Side-chain replacements in a minibinder for a DUF177 protein

The starting design was a 76-residue minibinder that laid two helices against a DUF177 domain-containing protein from the Bacteroidota/Chlorobiota group. All structures and changes in binding described here came from computation, not experiment.

Target: MSSRKLPGITVWIAGMETGEREFDLHVESTEIPDLVAEYMSPIHVYGKVLKRGRKLHVTYTVSTIARLVCDRSVEEYDEQITVNTELNYVLDSDLFFQQKGLELDPDDVRGLRDDAQEIDITDDVRQDLVVALPMKRVAPQFRETELPREYTTPDSGSEIDERWASLQKIQLKK

Starting design: QDEEEEREELINLIYYFDYITDQFIEAFERLRGSRAFRGLSDRQLRFIQYRFFREFRRLIRRYKREFREELREQRQ

Co-folded model of the target and the binder:
């Protein structure tokens, strides 16, 4: 019997009555299409679905490790990534088809087919992980070398002082 | 001596890019409240920021490489 499950992250809701159901998922980074290269570690998604009639409220936490390259030293370092997300669904086939092909915000109420057996959150988890990545990437050992504002002006940029001493060990050979 | 000067100039360059990065982060925070970005969600803004810094880091790395090559040519 061949597997018909597609790669990704799905939450099972079949047979669910009004109430709450927990889910605890562990996926490899390769199971999320188009995931950015910083993520090569296993991804843990833990959460719950709260169903009230045709409405489903999904909350989850995504946890994983990102491999980053330090902006200052080019050394690799690991950073723990945790993202909390809430999604709202309604079993409404008309809404589902109206939304087909549209890009939805996390706050939008999302339509599911009336007979939906599962909720696919793969794209939402992928997006959670991308937006969680830091803009400035400084390895922990260099974070104590914050620049005072008076030393960030460009008019004296050739001097080396105490705040940059840790950077003098950087080998820039490549 | 020339090696010491090259090292000092590269450290200064790292210093300037660290400062410039902070300025861009601050600029994005100011834009979050502007009318130009009023129609975008926080997630949409974070995607713009991610793409921007990805390209910015690529530019910094290219600039550092070219700067080192120029210094070597000047010392020949």

On the binder's first helix, D18 and D22 formed salt bridges with target K136, and Y15 lay against target L147, Y151 and W164. The second helix ran from target D124 past the hydrophobic V130, V131 and M135 to R137. Each mutant was made from the current lead, initially this design, and compared with it.

The first mutant combined Y15H, R43N and F53Y. Besides the contacts of Y15, these affected the salt bridge from R43 to target D124 and the packing of F53 on target M135. Our calculations indicated that the set strongly disfavored complex formation. No reliable pose emerged, so the loss could not be traced, although asparagine lacks arginine's reach and charge.

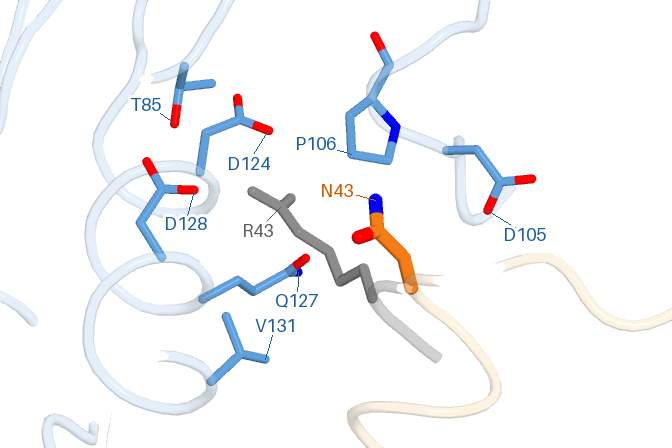
R43N near target D124, Q127 and D128, with the mutant laid onto the earlier pose, the old side chain gray, the new one orange and target residues blue. These views use one predicted model apiece and draw its polar contacts as dashes; only those that persist from model to model count as bonds in the text.

Next came F17H, K64Q and R75Q. K64 had grazed target D71, while F17 and R75 had no lasting contacts. The predicted grip tightened, and this mutant became the current lead. In a shifted pose, H17 packed on target D71, binder R61 bonded to target D71 and the V69 backbone, and binder R68 reached the backbone of target R72. Fuller engagement of this loop probably helped, though no single replacement could be credited.

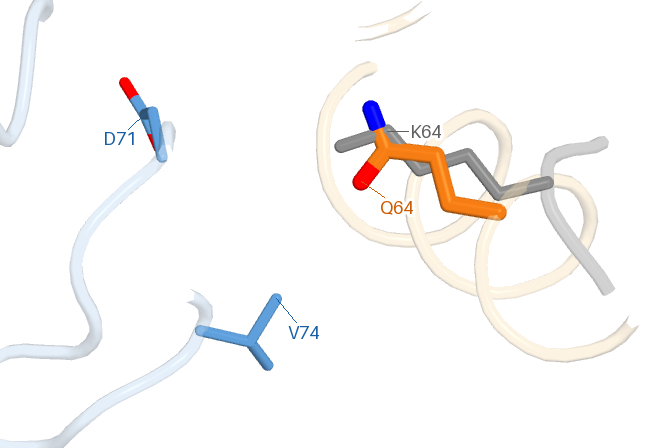
K64Q beside target D71 and V74.

I11V, Y19F and R57Q were then tried. I11 had touched target W164, Y19 had touched target R149, and R57 had hydrogen-bonded to the backbone of target M135. Together they were predicted to hurt binding severely. The mutant had no dependable pose, leaving the loss of arginine's long, charged side chain as only one possible cause.

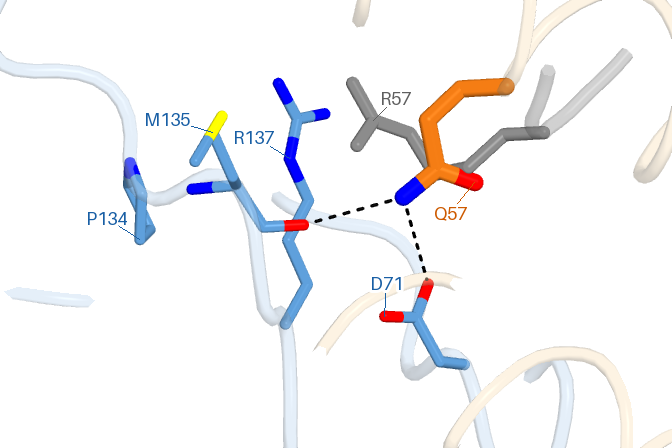
R57Q with target D71, M135 and R137.

Another mutant carried E8M, Y50L and R72K. Y50 had rested on target V36, V130 and L133, binder R72 had met target K174, and E8 had no regular partner. The variant was classed as preserving predicted affinity and was not retained. L50 packed on target V130, V131, L133 and M135, suggesting that an aliphatic side chain could cover this patch. M8 and K72 touched target D161 and L172, respectively.

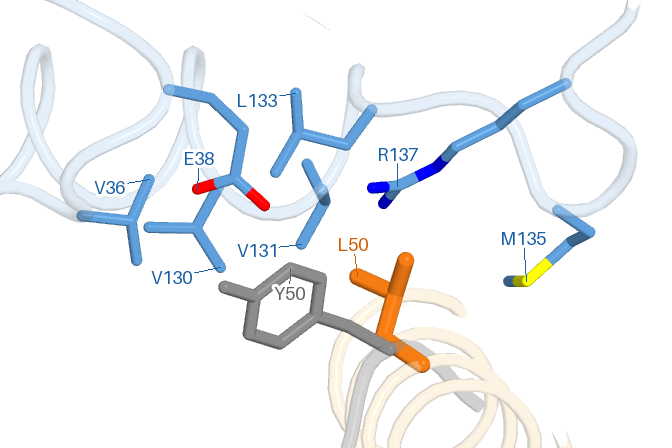
Y50L among target V36, V130, V131, L133 and M135.

N12H, F47V and R57H followed. N12 had brushed target Y151, F47 had packed on target V130, and R57 had lain along target R137. Our calculations indicated that they disfavored complex formation. H12 hydrogen-bonded to target Y151 and H57 kept the bond to the target M135 backbone, but the packing on R137 disappeared. So did the salt bridge from binder R61 to target D71, and these losses may have outweighed the gain.

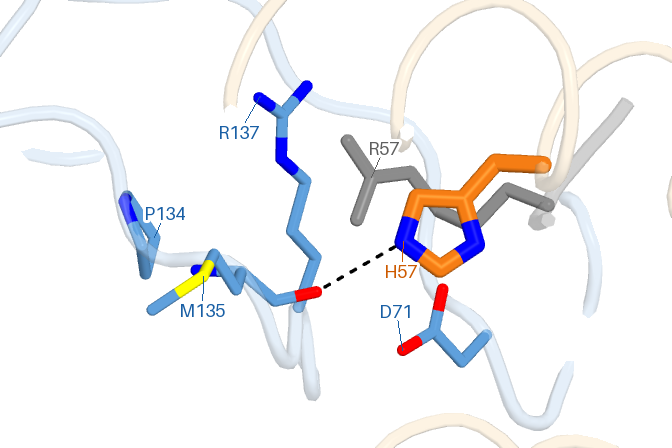
R57H with target D71, M135 and R137.

I11M, H17Y and Q44R altered residues that touched target W164, D71 and, lightly, E103, respectively. The modelled grip loosened. Neither M11 nor Y17 held a contact, R44 remained marginal, and the shifted pose separated binder R68 from target R72 and V74. A poorer fit against that loop was a plausible cause.

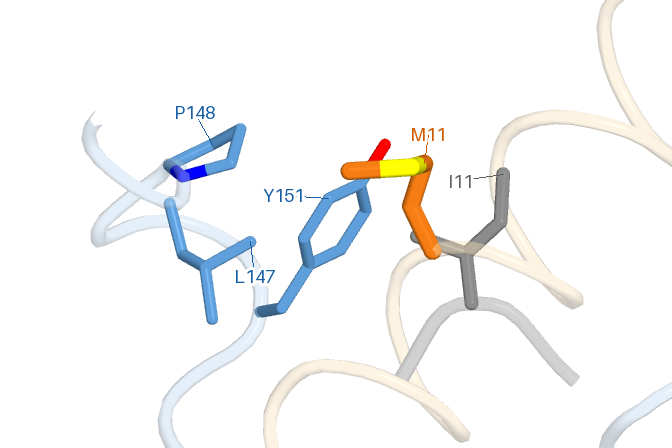
I11M near target L147, P148 and Y151, with the old binder laid onto the new pose.

In I11A, N12D and F53M, the original residues had packed on target W164, skirted target Y151 and covered target M135, respectively. This combination was predicted to hurt binding. A11 and M53 kept their partners, but the binder moved, breaking the salt bridges from its D18 to target R72 and its R61 to target D71. The cost may have lain in these indirect changes.

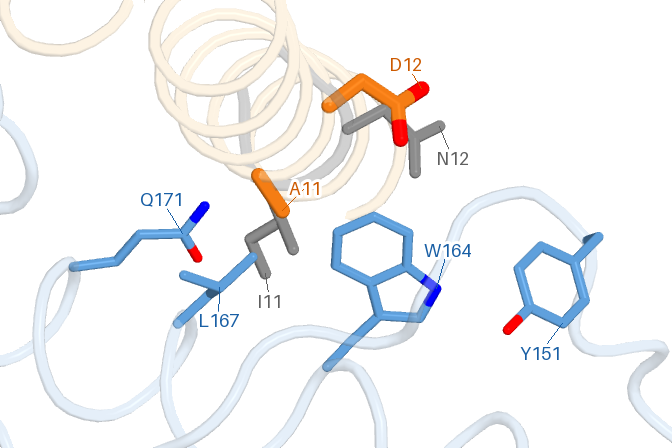
I11A and N12D near target Y151, W164 and L167.

The next mutant contained Y15T, R43E and R68H. In the current lead, Y15 packed on target L147, P148 and W164, R43 paired with target D124 and D128, and R68 engaged target R72 and V74. Its predicted affinity was lower. The pose shifted, T15 made only glancing contacts, and H68 kept the bond to the target R72 backbone. E43 lost its salt bridges, as expected for an acid facing aspartates.

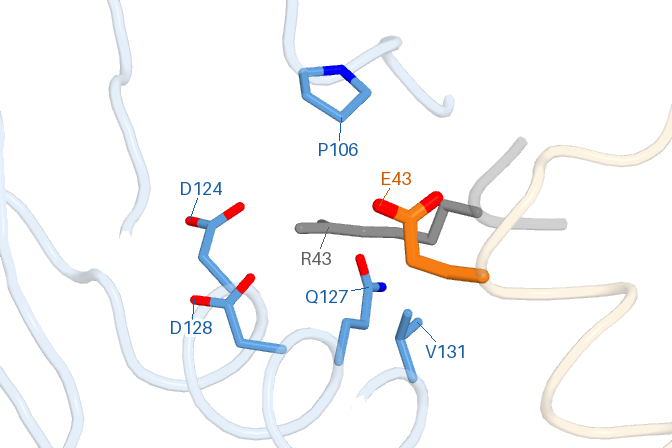
R43E with target D124, Q127 and D128.

Y15F, R43K and Y50R revisited the contacts with target L147, the target aspartates and the patch around target V130, respectively. Our calculations indicated that they strongly disfavored complex formation, and no trustworthy pose was found. R50 may have brought a charge into hydrophobic surroundings, while lysine offers fewer hydrogen bonds than arginine. The result could not separate these explanations.

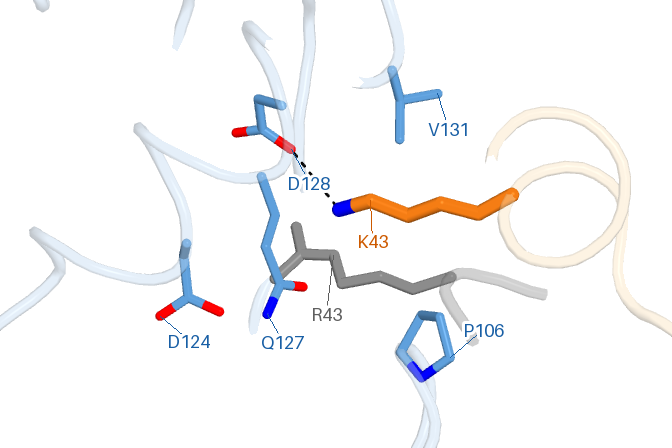
R43K with target D124, Q127 and D128.

I25F, S41D and L71F were made together. I25 had packed on target M135 and K136, S41 had lain at the edge of target D105, and L71 had touched target L172. The computed grip loosened greatly. Without a credible pose, crowding by the new rings and repulsion between binder D41 and target D105 remained conjectures.

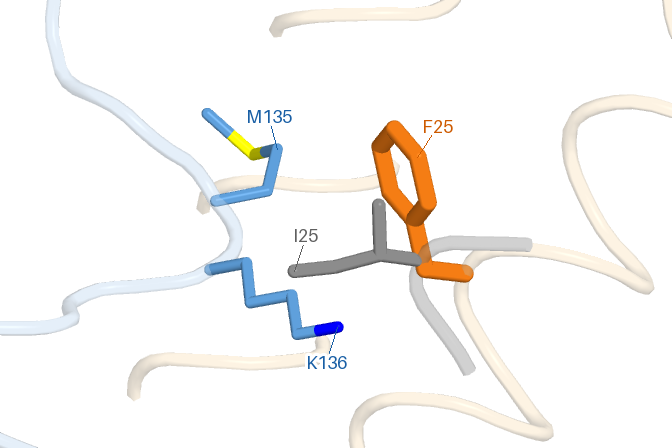
I25F beside target M135 and K136.

E8A, F47G and Y50Q replaced an unengaged glutamate and both aromatic residues lying on target V130. They were predicted to leave binding about the same, and the current lead stayed. G47 made little contact, but Q50 hydrogen-bonded to the backbone of target V130, V131 and L133, and A8 touched target Y151. An amide reaching the backbone may have compensated for the lost aromatic packing.

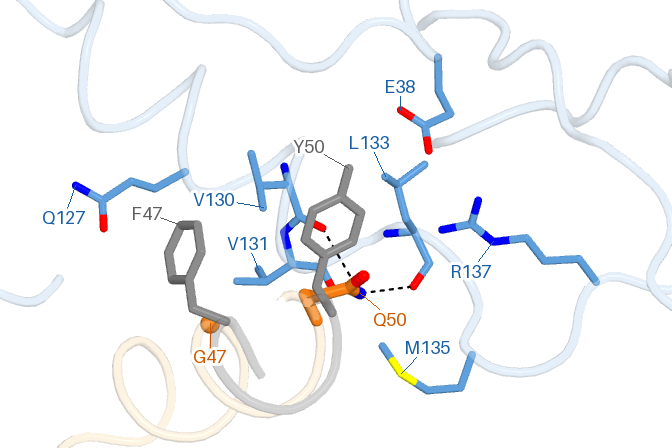
Y50Q and F47G near target V130, V131, L133 and M135.

R43Y, R46K and Q49L changed the partners of the target aspartates, V131 and M135, respectively. The variant was classed as lowering predicted affinity. K46 and L49 kept the old contacts, whereas Y43 packed on target Q127 and V130 in a shifted pose and formed no salt bridges. The missing charge pairs seemed the likeliest cause.

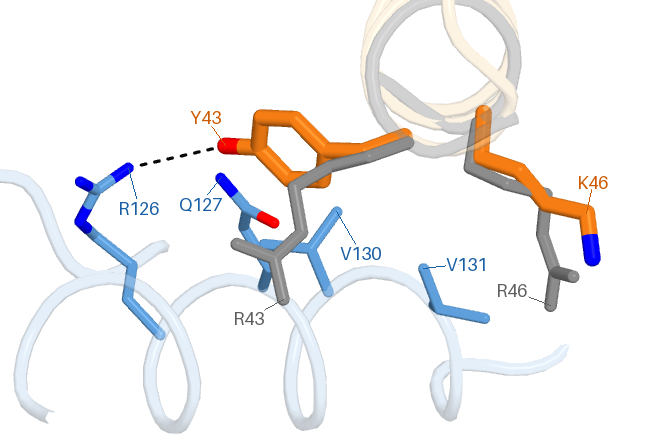
R43Y and R46K near target Q127, V130 and V131, with the old binder laid onto the new pose.

Y19E, T21A and D22E came next. Y19 had packed on target R149, while T21 and D22 both met target K136. Our calculations indicated that the set strongly disfavored complex formation. E22 preserved the salt bridge, but A21 lost contact and E19 only skimmed target L147. Reduced packing along the first helix may have caused the accompanying shift, which also detached binder R68 from target R72 and V74.

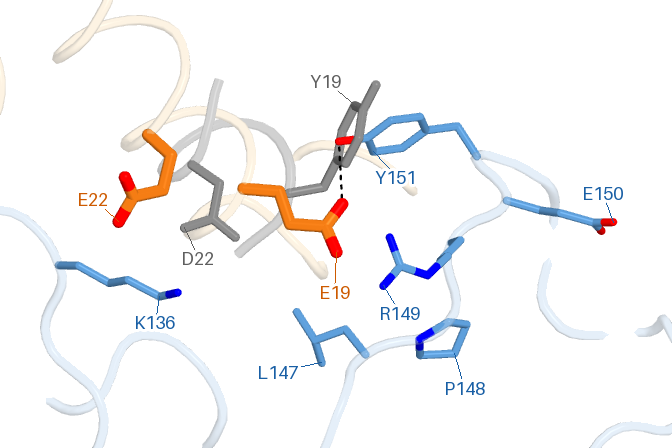
Y19E and D22E near target K136, L147 and R149.

L10N, Y16R and R57N affected a faint contact with target L172, packing on target Y151 and the bond to the target M135 backbone, respectively. The predicted grip loosened sharply. The binder moved, N10 and R16 found no stable partners, and N57 merely grazed target D71. Asparagine was probably too short to do the work of R57, though the other losses could also have contributed.

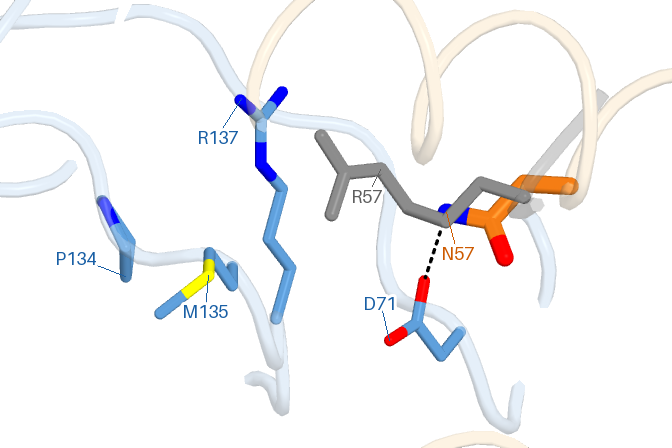
R57N with target D71, M135 and R137.

Y15A, I25M and Y50A altered side chains packed against target L147, M135 and V130, respectively. They were predicted to hurt binding. M25 kept its partners and A15 still touched target L147 and P148, but A50 scarcely reached the target and the pose changed. Alanine at 50, offering neither bulk nor side-chain hydrogen bonds, probably left that patch poorly covered.

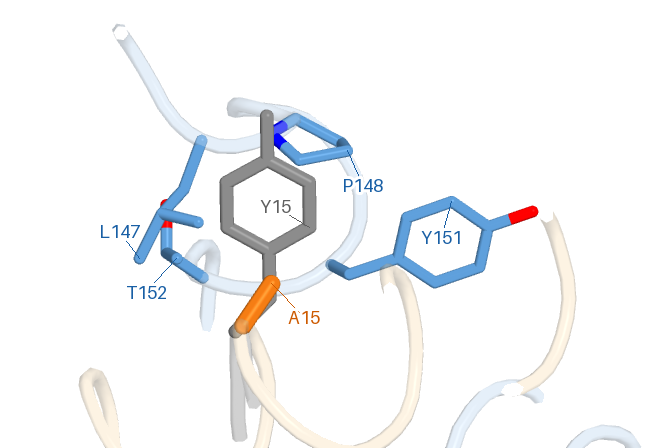
Y15A near target L147, P148 and Y151, with the old binder laid onto the new pose.

Of the residues changed by I20M, R46K and I60M, only R46 had a steady partner, target V131. Predicted affinity rose, and the mutant became the current lead. K46 still packed on target V131 and neither methionine engaged the target, so the contacts did not explain the gain. R46K had also appeared in a losing mutant, a reminder that a group's result does not rank its members.

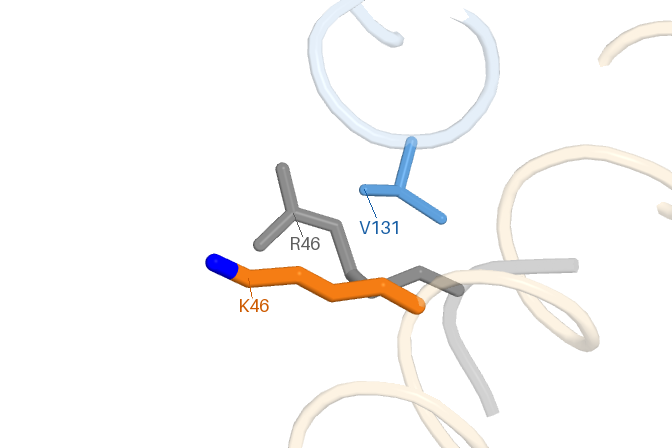
R46K beside target V131.

Y16F, L45F and R61H were added to this new lead. Y16 had packed on target Y151, L45 had no persistent contact, and R61 had bonded to target V69 and D71 while lying near the positive target R137. Our calculations indicated that the set favored complex formation, and it was carried forward. Neither phenylalanine held a contact. H61 hydrogen-bonded to target D71 and packed on V69 and V74, and binder Q64 and R65 closed on V74 too. Closer packing and relief of charge repulsion may both have helped.

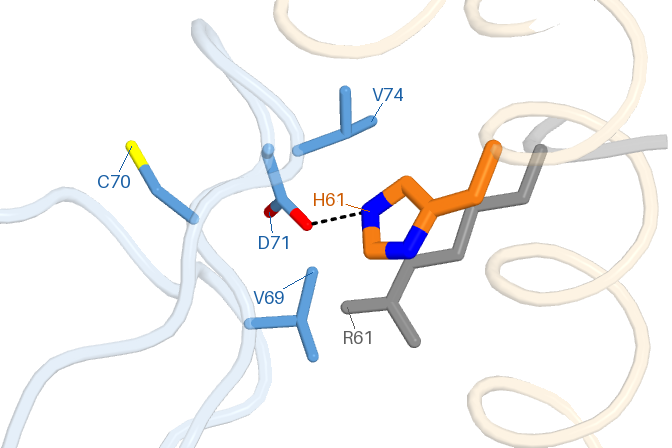
R61H with target V69, D71 and V74.

I11D, Y15R and R57K were then examined. I11 now touched target L172, Y15 engaged target L147, P148, R149 and Y151, and R57 linked target D71 to the M135 backbone. The predicted grip neither tightened nor loosened appreciably, so the current lead stood. In a shifted pose, D11 lost contact, but R15 still packed on target L147 and P148, and K57 kept both polar links. Long, basic side chains apparently sufficed at 15 and 57.

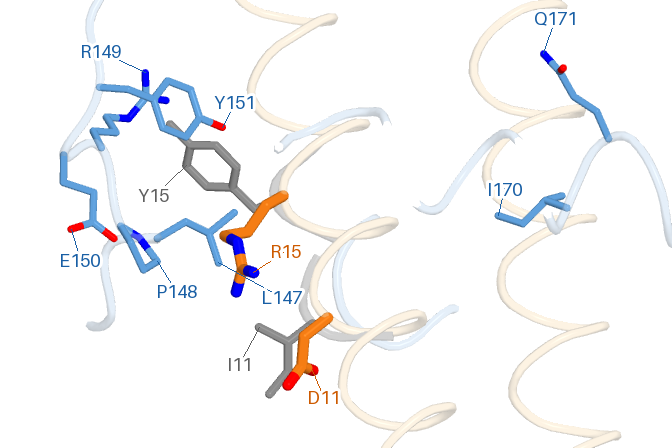
Y15R and I11D near target L147, P148, Y151 and Q171.

The best design therefore carried Y16F, F17H, I20M, L45F, R46K, I60M, R61H, K64Q and R75Q. It was predicted to bind far better than the starting design, with a confidently modelled interface.

Final design: QDEEEEREELINLIYFHDYMTDQFIEAFERLRGSRAFRGLSDRQFKFIQYRFFREFRRLMHRYQREFREELREQQQ

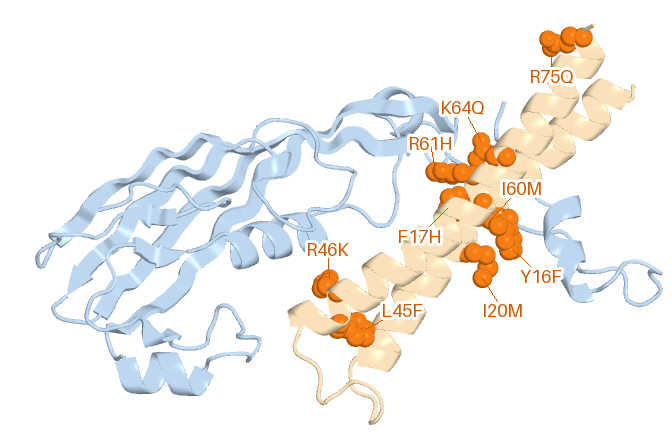
The final complex, with the target pale blue, the binder pale orange and side chains that differ from the start shown as orange spheres.

Although replacements were always tested in groups, the predictions favored a consistent pattern. Binder position 43 was best left as arginine, facing target D124 and D128, and 57 needed a long, basic side chain near target D71 and the M135 backbone. Acids at 18 and 22 complemented target K136, while I25 and F53 covered target M135. Position 50 accepted tyrosine, leucine or glutamine near target V130, and 15 accepted tyrosine or arginine against target L147 and P148. The gains that contacts could explain centered on the target loop around D71, held by binder H17, H61, Q64, R65 and R68. The predictions argued against mutants that replaced R43, put a shorter, neutral residue at 57, placed alanine or arginine at 50, or stripped packing from 19 and 21.